# Substitutions in an antibody Fv against a HicB-like antitoxin

Target, a HicB-like antitoxin domain-containing protein: MKYTVVLEKDENGIYVATVPALPGCISEGKTIEEALINIKDAIQGYIEGLIADKEWIPKDIELIEKVEVNA

Starting Fv: VH: QVQLVQSGAEVKKPGASVKVSCKASGYTFTDYYIHWVRQAPGQGLEWMGRIDPEDGDTKYAPRLQDRVTMTRDTSTSTVYMELSSLRSEDTAVYYCASTIGRPMYWGQGTTVTVSS VL: DVVMTQSPLSLPVTLGQPASISCKSSQSLEGGYYVAIINWFQQRPGQSPRRLIYQVTYRAPGVPDRFSGSGSGTDFTLKISRVEAEDVGVYYCLQKLPNYKLFGQGTRLEIK

Predicted complex (target, then binder):
Amino acid sequence: MKYTVVLEKDENGIYVATVPALPGCISEGKTIEEALINIKDAIQGYIEGLIADKEWIPKDIELIEKVEVNA
Amino acid sequence: QVQLVQSGAEVKKPGASVKVSCKASGYTFTDYYIHWVRQAPGQGLEWMGRIDPEDGDTKYAPRLQDRVTMTRDTSTSTVYMELSSLRSEDTAVYYCASTIGRPMYWGQGTTVTVSS
Amino acid sequence: DVVMTQSPLSLPVTLGQPASISCKSSQSLEGGYYVAIINWFQQRPGQSPRRLIYQVTYRAPGVPDRFSGSGSGTDFTLKISRVEAEDVGVYYCLQKLPNYKLFGQGTRLEIK
């Protein structure tokens, strides 16, 4: 299964990865590659925790879009 | 309709054991965990553990694991929580609860009073 | 051991005003990541608890949209956008850990 990951760089230059479908699933890394490796582990742990509790497992978000606005 | 119906109130002496039942109806009993949560008078909620009714597998809160036992009877769709070596601080309302897909259902609560 | 700390413990609110309840986990960063599965519960006077929010932000079926959950890492928040009289009660956060579950100590919401 696949999940969409959002990456942002923080004030100290650290990449922070989050998963919109799995709130509370977060990682960091000095590089994008490191943050992605760590978020993969986090996603695995999150899903394993839900399975272990027989809880509902969210599906990934359907799509991400950029919308231009006049501001 | 999903229901969790618990056994009636209990009064026990210190050192005794209590066994509270929780009968499930309105869904496939073996598909979902039953959790137990207690609440001492005027206090917050404490998770005690859960049981898988399919195979009887249990997980208990570390603070209680030496004294709590959970069992089930699939023929009656009923789980049991037994707490041994009762102390006055075990006086509480005991709840069973289950998440059935996305909604969560709670029993009505069972008051257990431990007094000398 | 992980501890869940709620604040405030007592929350008097004027009807129609927003309310915010904080829950902090003492969980440490492990291997460059956090996994925090947070639920929020409401207990009205004399009733069994009711799940409001699961998995940090998902609203349980039948819960009004004035309730919302947010947070990341170790800091989590339950917000009520406009407090109604029926919202009186005690609110608990819960963190699911691999082998056990921990409730916060509770926040008593009152109408002043």

Binder residues are marked VH or VL, and all others belong to the target. Numbering is sequential along each chain. All structures and outcomes are computed predictions, and real binding may differ.

CDR-L1 forms backbone hydrogen bonds with the target's Gly24, Ile26 and Glu28, along a strand edge, and rests against helical Ala42, Tyr46 and Leu50. CDR-L2 covers Pro23, Trp56 and Pro58. VH and CDR-L3 meet the charged stretch Asp53, Lys54 and Glu55.

## VH Tyr33Ser + VL Tyr100Phe

Predicted binding is stronger than for the starting design. In CDR-H1, VH Tyr33 lies against Ala52, Asp53 and Lys54 and hydrogen-bonds to the Ala52 backbone, whereas serine only grazes them. VH Arg50 now bonds to that backbone and forms a salt bridge with Asp53, and the VH Thr30 backbone bonds to Lys54. VL 100 has no lasting target contact in either form. This variant cannot separate the two substitutions, and both enter the running best.

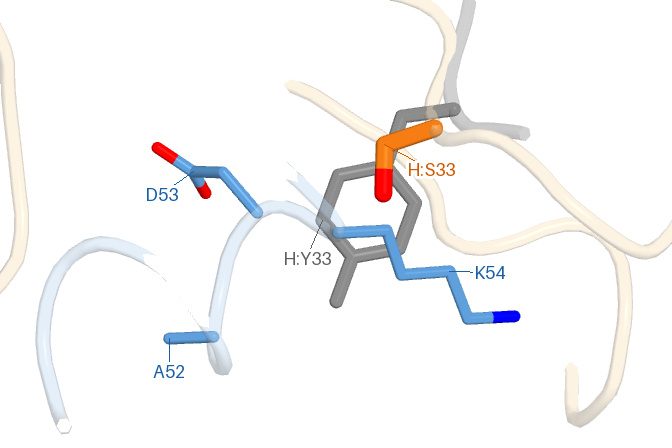
VH Tyr33Ser beside Ala52, Asp53 and Lys54, with the old side chain gray, the new one orange and target residues blue. The close-ups each come from a single predicted structure, whose polar contacts are dashed; some don't hold up in repeat predictions, and the text doesn't count them.

## VL Tyr58Met

This variant has weaker predicted binding than the running best. The CDR-L2 tyrosine hydrogen-bonds to the Ala21 backbone and sits against Pro23, Trp56 and Pro58. Methionine keeps none of this, probably because it lacks both the hydroxyl and a flat ring suited to prolines and tryptophan.

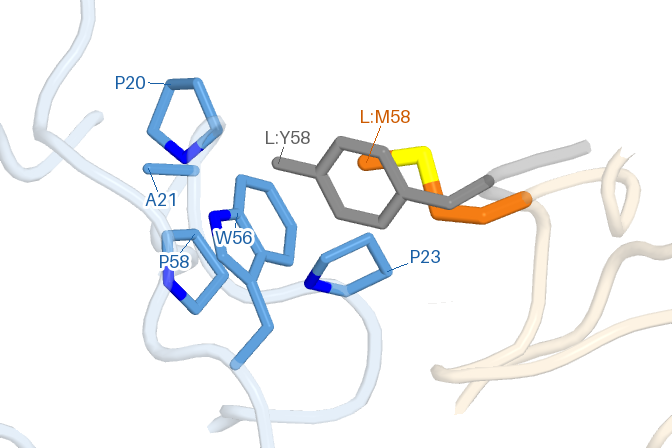
VL Tyr58Met with Pro20, Ala21, Pro23, Trp56 and Pro58.

## VH Thr99Lys

Predicted binding becomes much weaker. In CDR-H3, threonine's hydrogen bond to Glu55 gives way to a salt bridge, and VL Tyr33 reaches Asn38. However, VH Arg50 loses its bond to Ala52, and VL Tyr58 leaves Pro58. The long lysine may unsettle the fit near an acid already paired with VL Arg51 and VL Lys96.

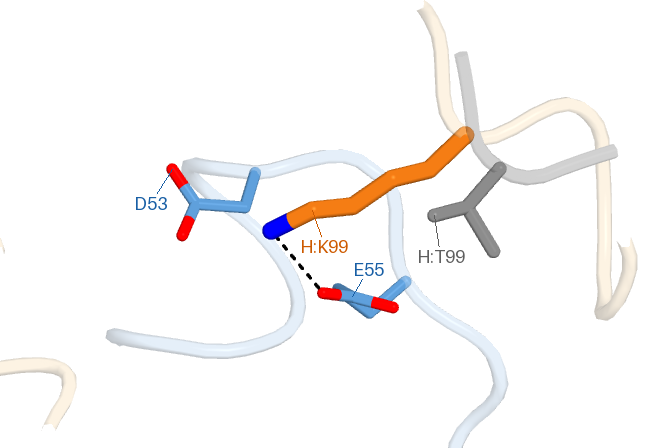
VH Thr99Lys near Asp53 and Glu55.

## VH Arg50Lys

Predicted binding is essentially unchanged. Lysine preserves this CDR-H2 position's hydrogen bond to the Ala52 backbone and its salt bridge with Asp53, so either long, positive side chain seems to serve. The running best retains arginine.

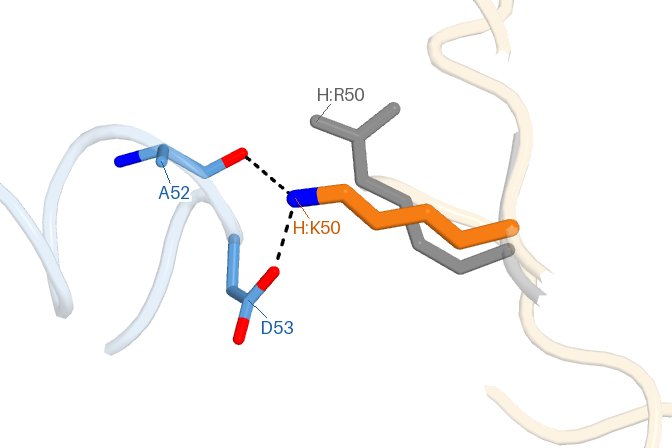
VH Arg50Lys beside Ala52 and Asp53.

## VL Gly31Arg

The substitution makes little difference to predicted binding. Both residues merely brush Asn38 from CDR-L1, and the new charge finds no partner. Contacts appear between VH His35 and Asp53 and between VL Tyr33 and Asn38, without evident benefit. Glycine stays.

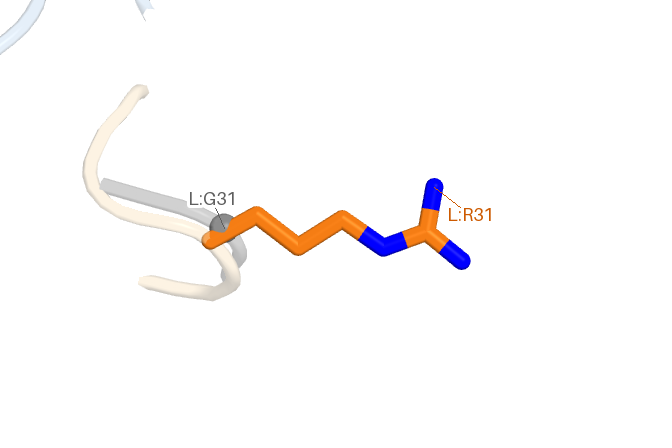
VL Gly31Arg, with no target residue near enough to draw.

## VL Ile37Leu

Leucine gives weaker predicted binding. Like isoleucine, it meets Tyr46 and Leu50 on the target helix, and it also reaches Gly49. The contacts alone do not explain the loss, though isoleucine's branch near the backbone may fit this spot better.

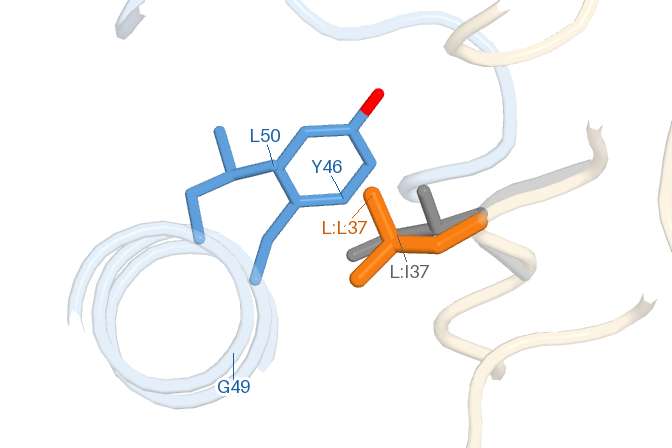
VL Ile37Leu against Tyr46, Gly49 and Leu50.

## VL Ala60Asp + VL Asn99Thr

Together these weaken predicted binding. Neither position, in CDR-L2 and CDR-L3 respectively, holds a consistent target contact before or after, yet VH Thr99 loses its hydrogen bond and packing with Glu55. The effect appears indirect and cannot be assigned to either substitution.

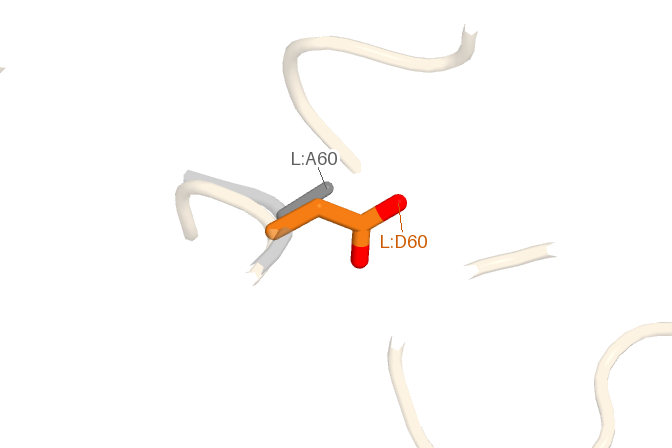
VL Ala60Asp, with no target residue close enough to show.

## VL Ala36Met

With methionine, predicted binding is stronger. This CDR-L1 position keeps its backbone hydrogen bond with Gly24 and now also lies against that residue, while neighbouring VL Val35 gains contact with Gly45. Glycine has no side chain, which plausibly leaves a surface that flexible methionine can cover. The variant becomes the running best.

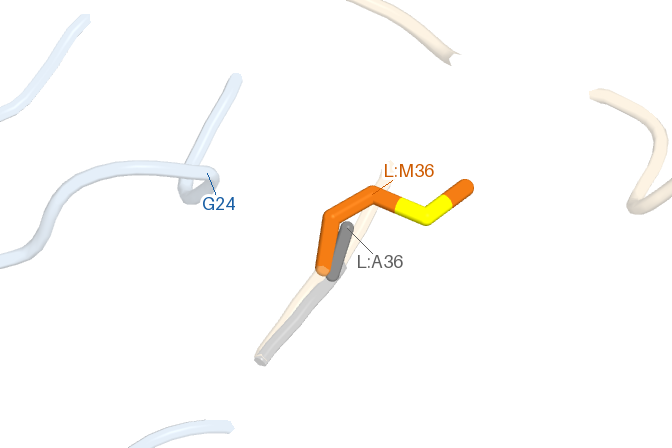
VL Ala36Met next to Gly24.

## VH Ser33Glu + VL Tyr33Ile

The pair yields weaker predicted binding. VH Glu33 touches Asp53 and Lys54, putting two negative charges close together. VH Arg50 loses its bonds to Ala52 and Asp53, and VH Asp52 packs less closely with Lys54. Meanwhile, isoleucine at VL 33 keeps Ala42 but trades the tyrosine's contacts with Ser27 and Asp41 for Asn38. Repulsion is a plausible cause, but either substitution could contribute.

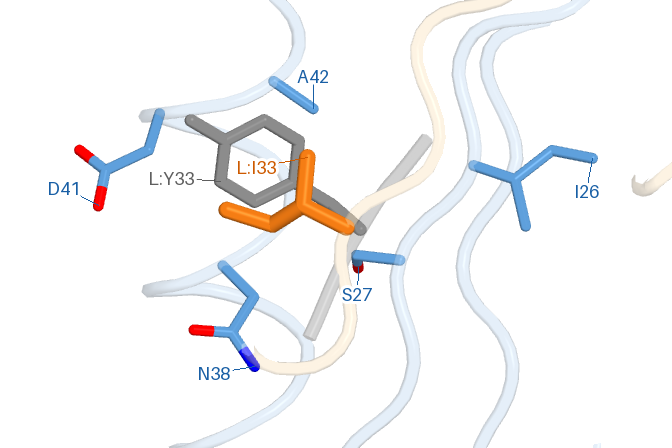
VL Tyr33Ile among Ile26, Ser27, Asn38, Asp41 and Ala42.

## VL Val56Tyr

Predicted binding is far weaker. Valine in CDR-L2 rests on Pro23, and tyrosine extends to Gly24 as well. Although VL Gln55 gains packing with Trp56, VL Val35 loses Gly45 and VL Tyr58 loses Pro58. The ring is probably too bulky here and displaces its neighbours.

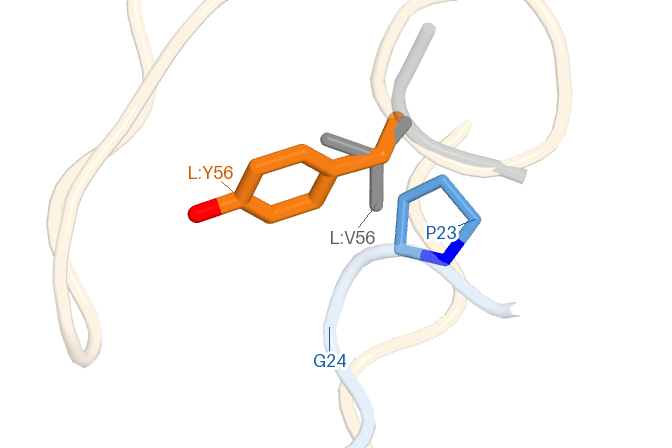
VL Val56Tyr beside Pro23 and Gly24.

## VH Thr99Ser + VL Val56Leu

This combination leaves predicted binding about level. VH Ser99 keeps the hydrogen bond to Glu55 without threonine's packing, VL Leu56 stays on Pro23, and VH Ser33 gains a bond to the Asp53 backbone. Both conservative changes seem tolerated, though they could offset each other. Neither is carried forward.

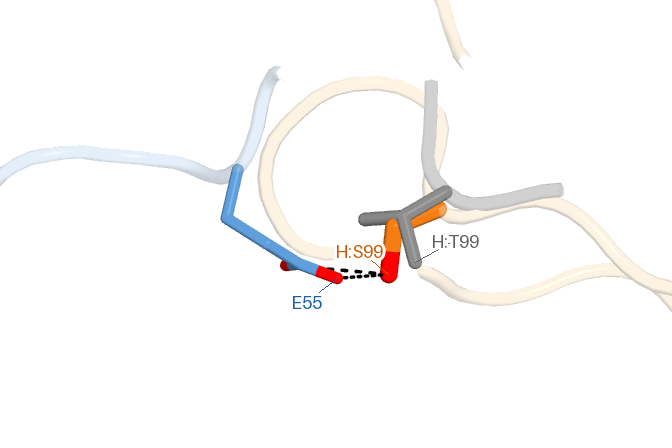
VH Thr99Ser next to Glu55.

## VH Ser33Tyr

Restoring tyrosine makes predicted binding weaker. It regains its packing and its bond to the Ala52 backbone, but VH Arg50 loses Ala52 and Asp53, and VH Thr30 loses Lys54. Because VL Phe100 remains, this variant isolates VH 33. It suggests that the ring blocks interactions worth more than its own.

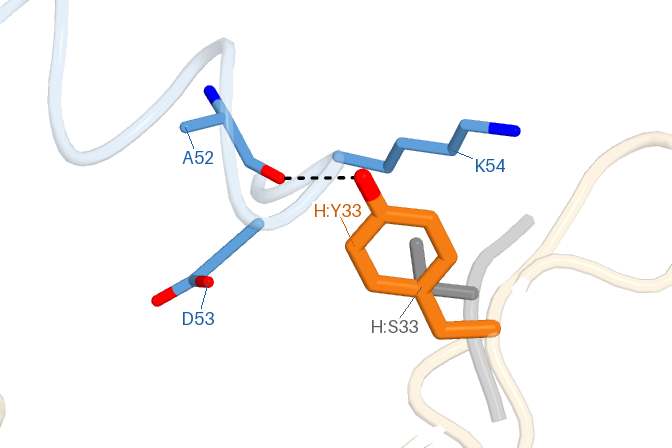
VH Ser33Tyr against Ala52, Asp53 and Lys54.

## VH Ser33Val

Valine brings stronger predicted binding. It settles against Asp53 and Lys54, which serine only skims, while VH Arg50 and VH Thr30 keep their bonds. VL Leu29 also gains contact with Glu28. A compact, uncharged side chain apparently fills the gap without crowding the arginine. This variant is the new running best.

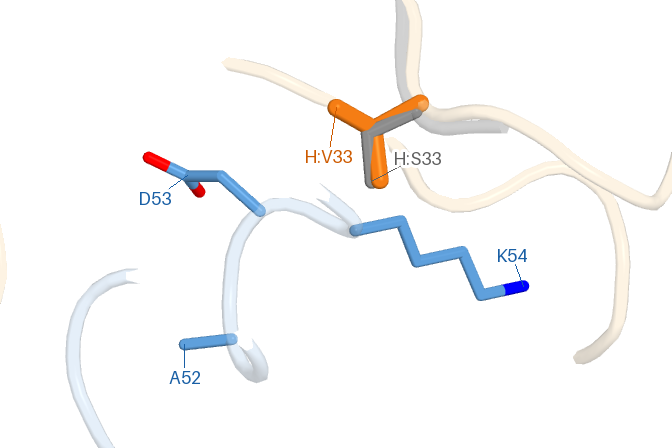
VH Ser33Val with Ala52, Asp53 and Lys54.

## VL Ile37Tyr

Predicted binding comes out weaker. Tyrosine keeps Tyr46 and Leu50, reaches Gly49 and hydrogen-bonds to the backbone of Gly45 and Tyr46. However, VL Val35 loses Gly45 and VL Leu29 loses Glu28, so the ring may shift CDR-L1. As with leucine, extra contacts accompany a poorer result, suggesting that shape matters most here.

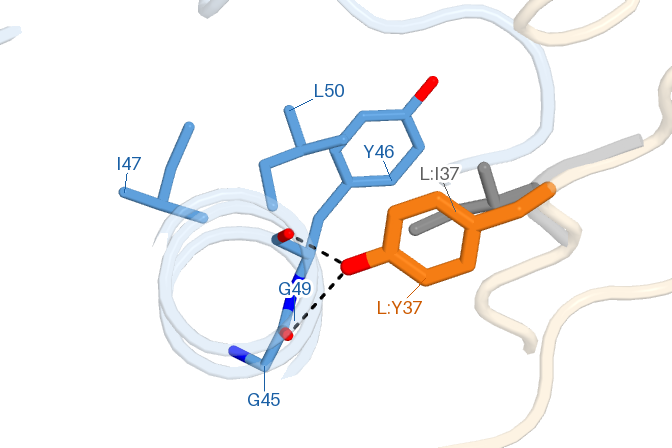
VL Ile37Tyr alongside Gly45, Tyr46, Ile47, Gly49 and Leu50.

## VL Gly31Ala

Predicted binding holds steady. Alanine, like glycine and arginine, has only a glancing contact with Asn38, consistent with a tolerant position at the rim of the interface. The running best keeps glycine.

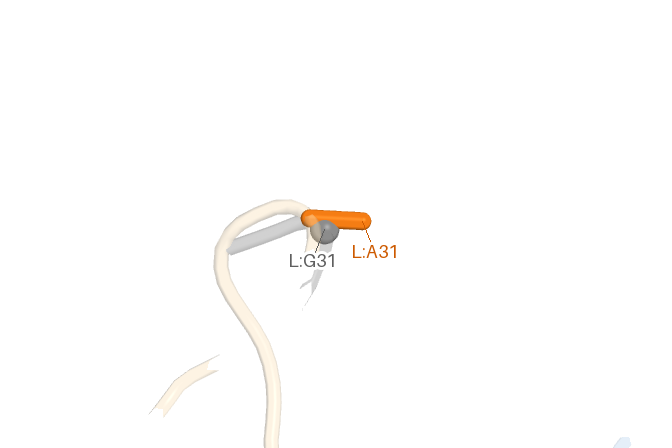
VL Gly31Ala, with no target residue within drawing range.

## VL Thr57Gly

There is no appreciable change in predicted binding. Glycine gives up threonine's contact with Pro23, while VL Tyr33 picks up Asn38. The lost contact may matter little because VL Val56 and VL Tyr58 still cover the proline. Threonine is retained.

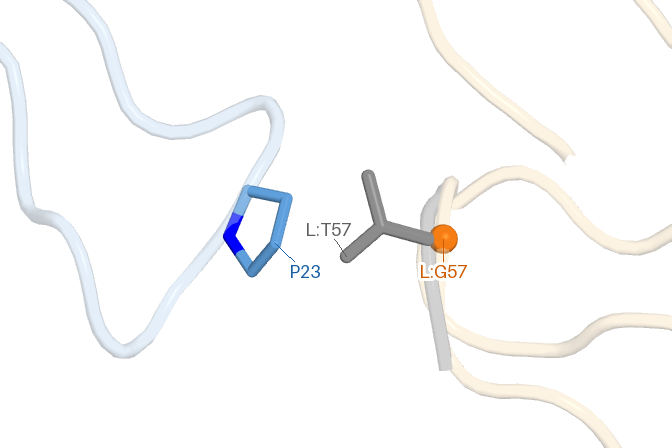
VL Thr57Gly near Pro23.

## The final design and what the target favors

The best design overall carries VH Tyr33Val + VL Ala36Met + VL Tyr100Phe. Its predicted binding is much stronger than the starting design's, and the interface is modelled with confidence. The contribution of VL Phe100 is never tested alone.

Final Fv: VH: QVQLVQSGAEVKKPGASVKVSCKASGYTFTDYVIHWVRQAPGQGLEWMGRIDPEDGDTKYAPRLQDRVTMTRDTSTSTVYMELSSLRSEDTAVYYCASTIGRPMYWGQGTTVTVSS VL: DVVMTQSPLSLPVTLGQPASISCKSSQSLEGGYYVMIINWFQQRPGQSPRRLIYQVTYRAPGVPDRFSGSGSGTDFTLKISRVEAEDVGVYYCLQKLPNFKLFGQGTRLEIK

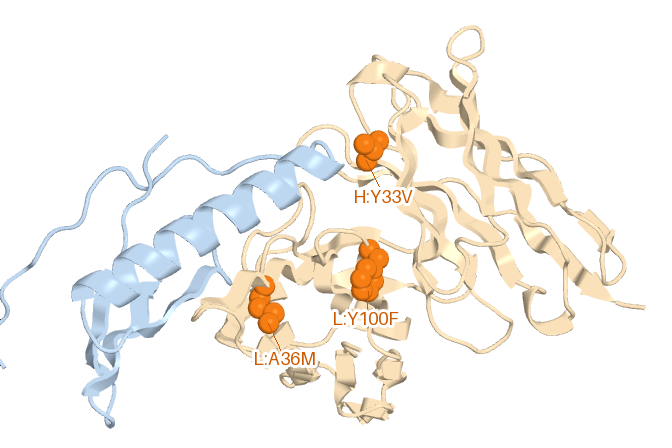
The final complex, with the target pale blue, the binder pale orange and side chains that differ from the start as orange spheres.

The predictions favor a CDR-L1 that pairs its backbone with the target's strand edge, with methionine at VL 36 over Gly24 and isoleucine at VL 37 against Tyr46 and Leu50. Around Pro23, they favor a modest aliphatic side chain at VL 56 and tyrosine at VL 58, which also reaches Trp56 and Pro58. VL 31 and VL 57 appear permissive.

At the charged stretch, they favor a small, uncharged residue at VH 33, with valine the best tried. This leaves room for arginine or lysine at VH 50 to reach Ala52 and Asp53. A short hydroxyl side chain at VH 99 suits Glu55. In the final model, VH Asp52 and VH Glu54 pair with Lys54, while VL Arg51, VL Lys96 and VL Lys101 engage the target's acids.

The predictions argue against tyrosine at VH 33, VL 37 or VL 56, leucine at VL 37, methionine at VL 58, lysine at VH 99 and, less certainly, an acid beside Asp53. At this site, a new contact tends not to pay when it costs neighbouring residues theirs.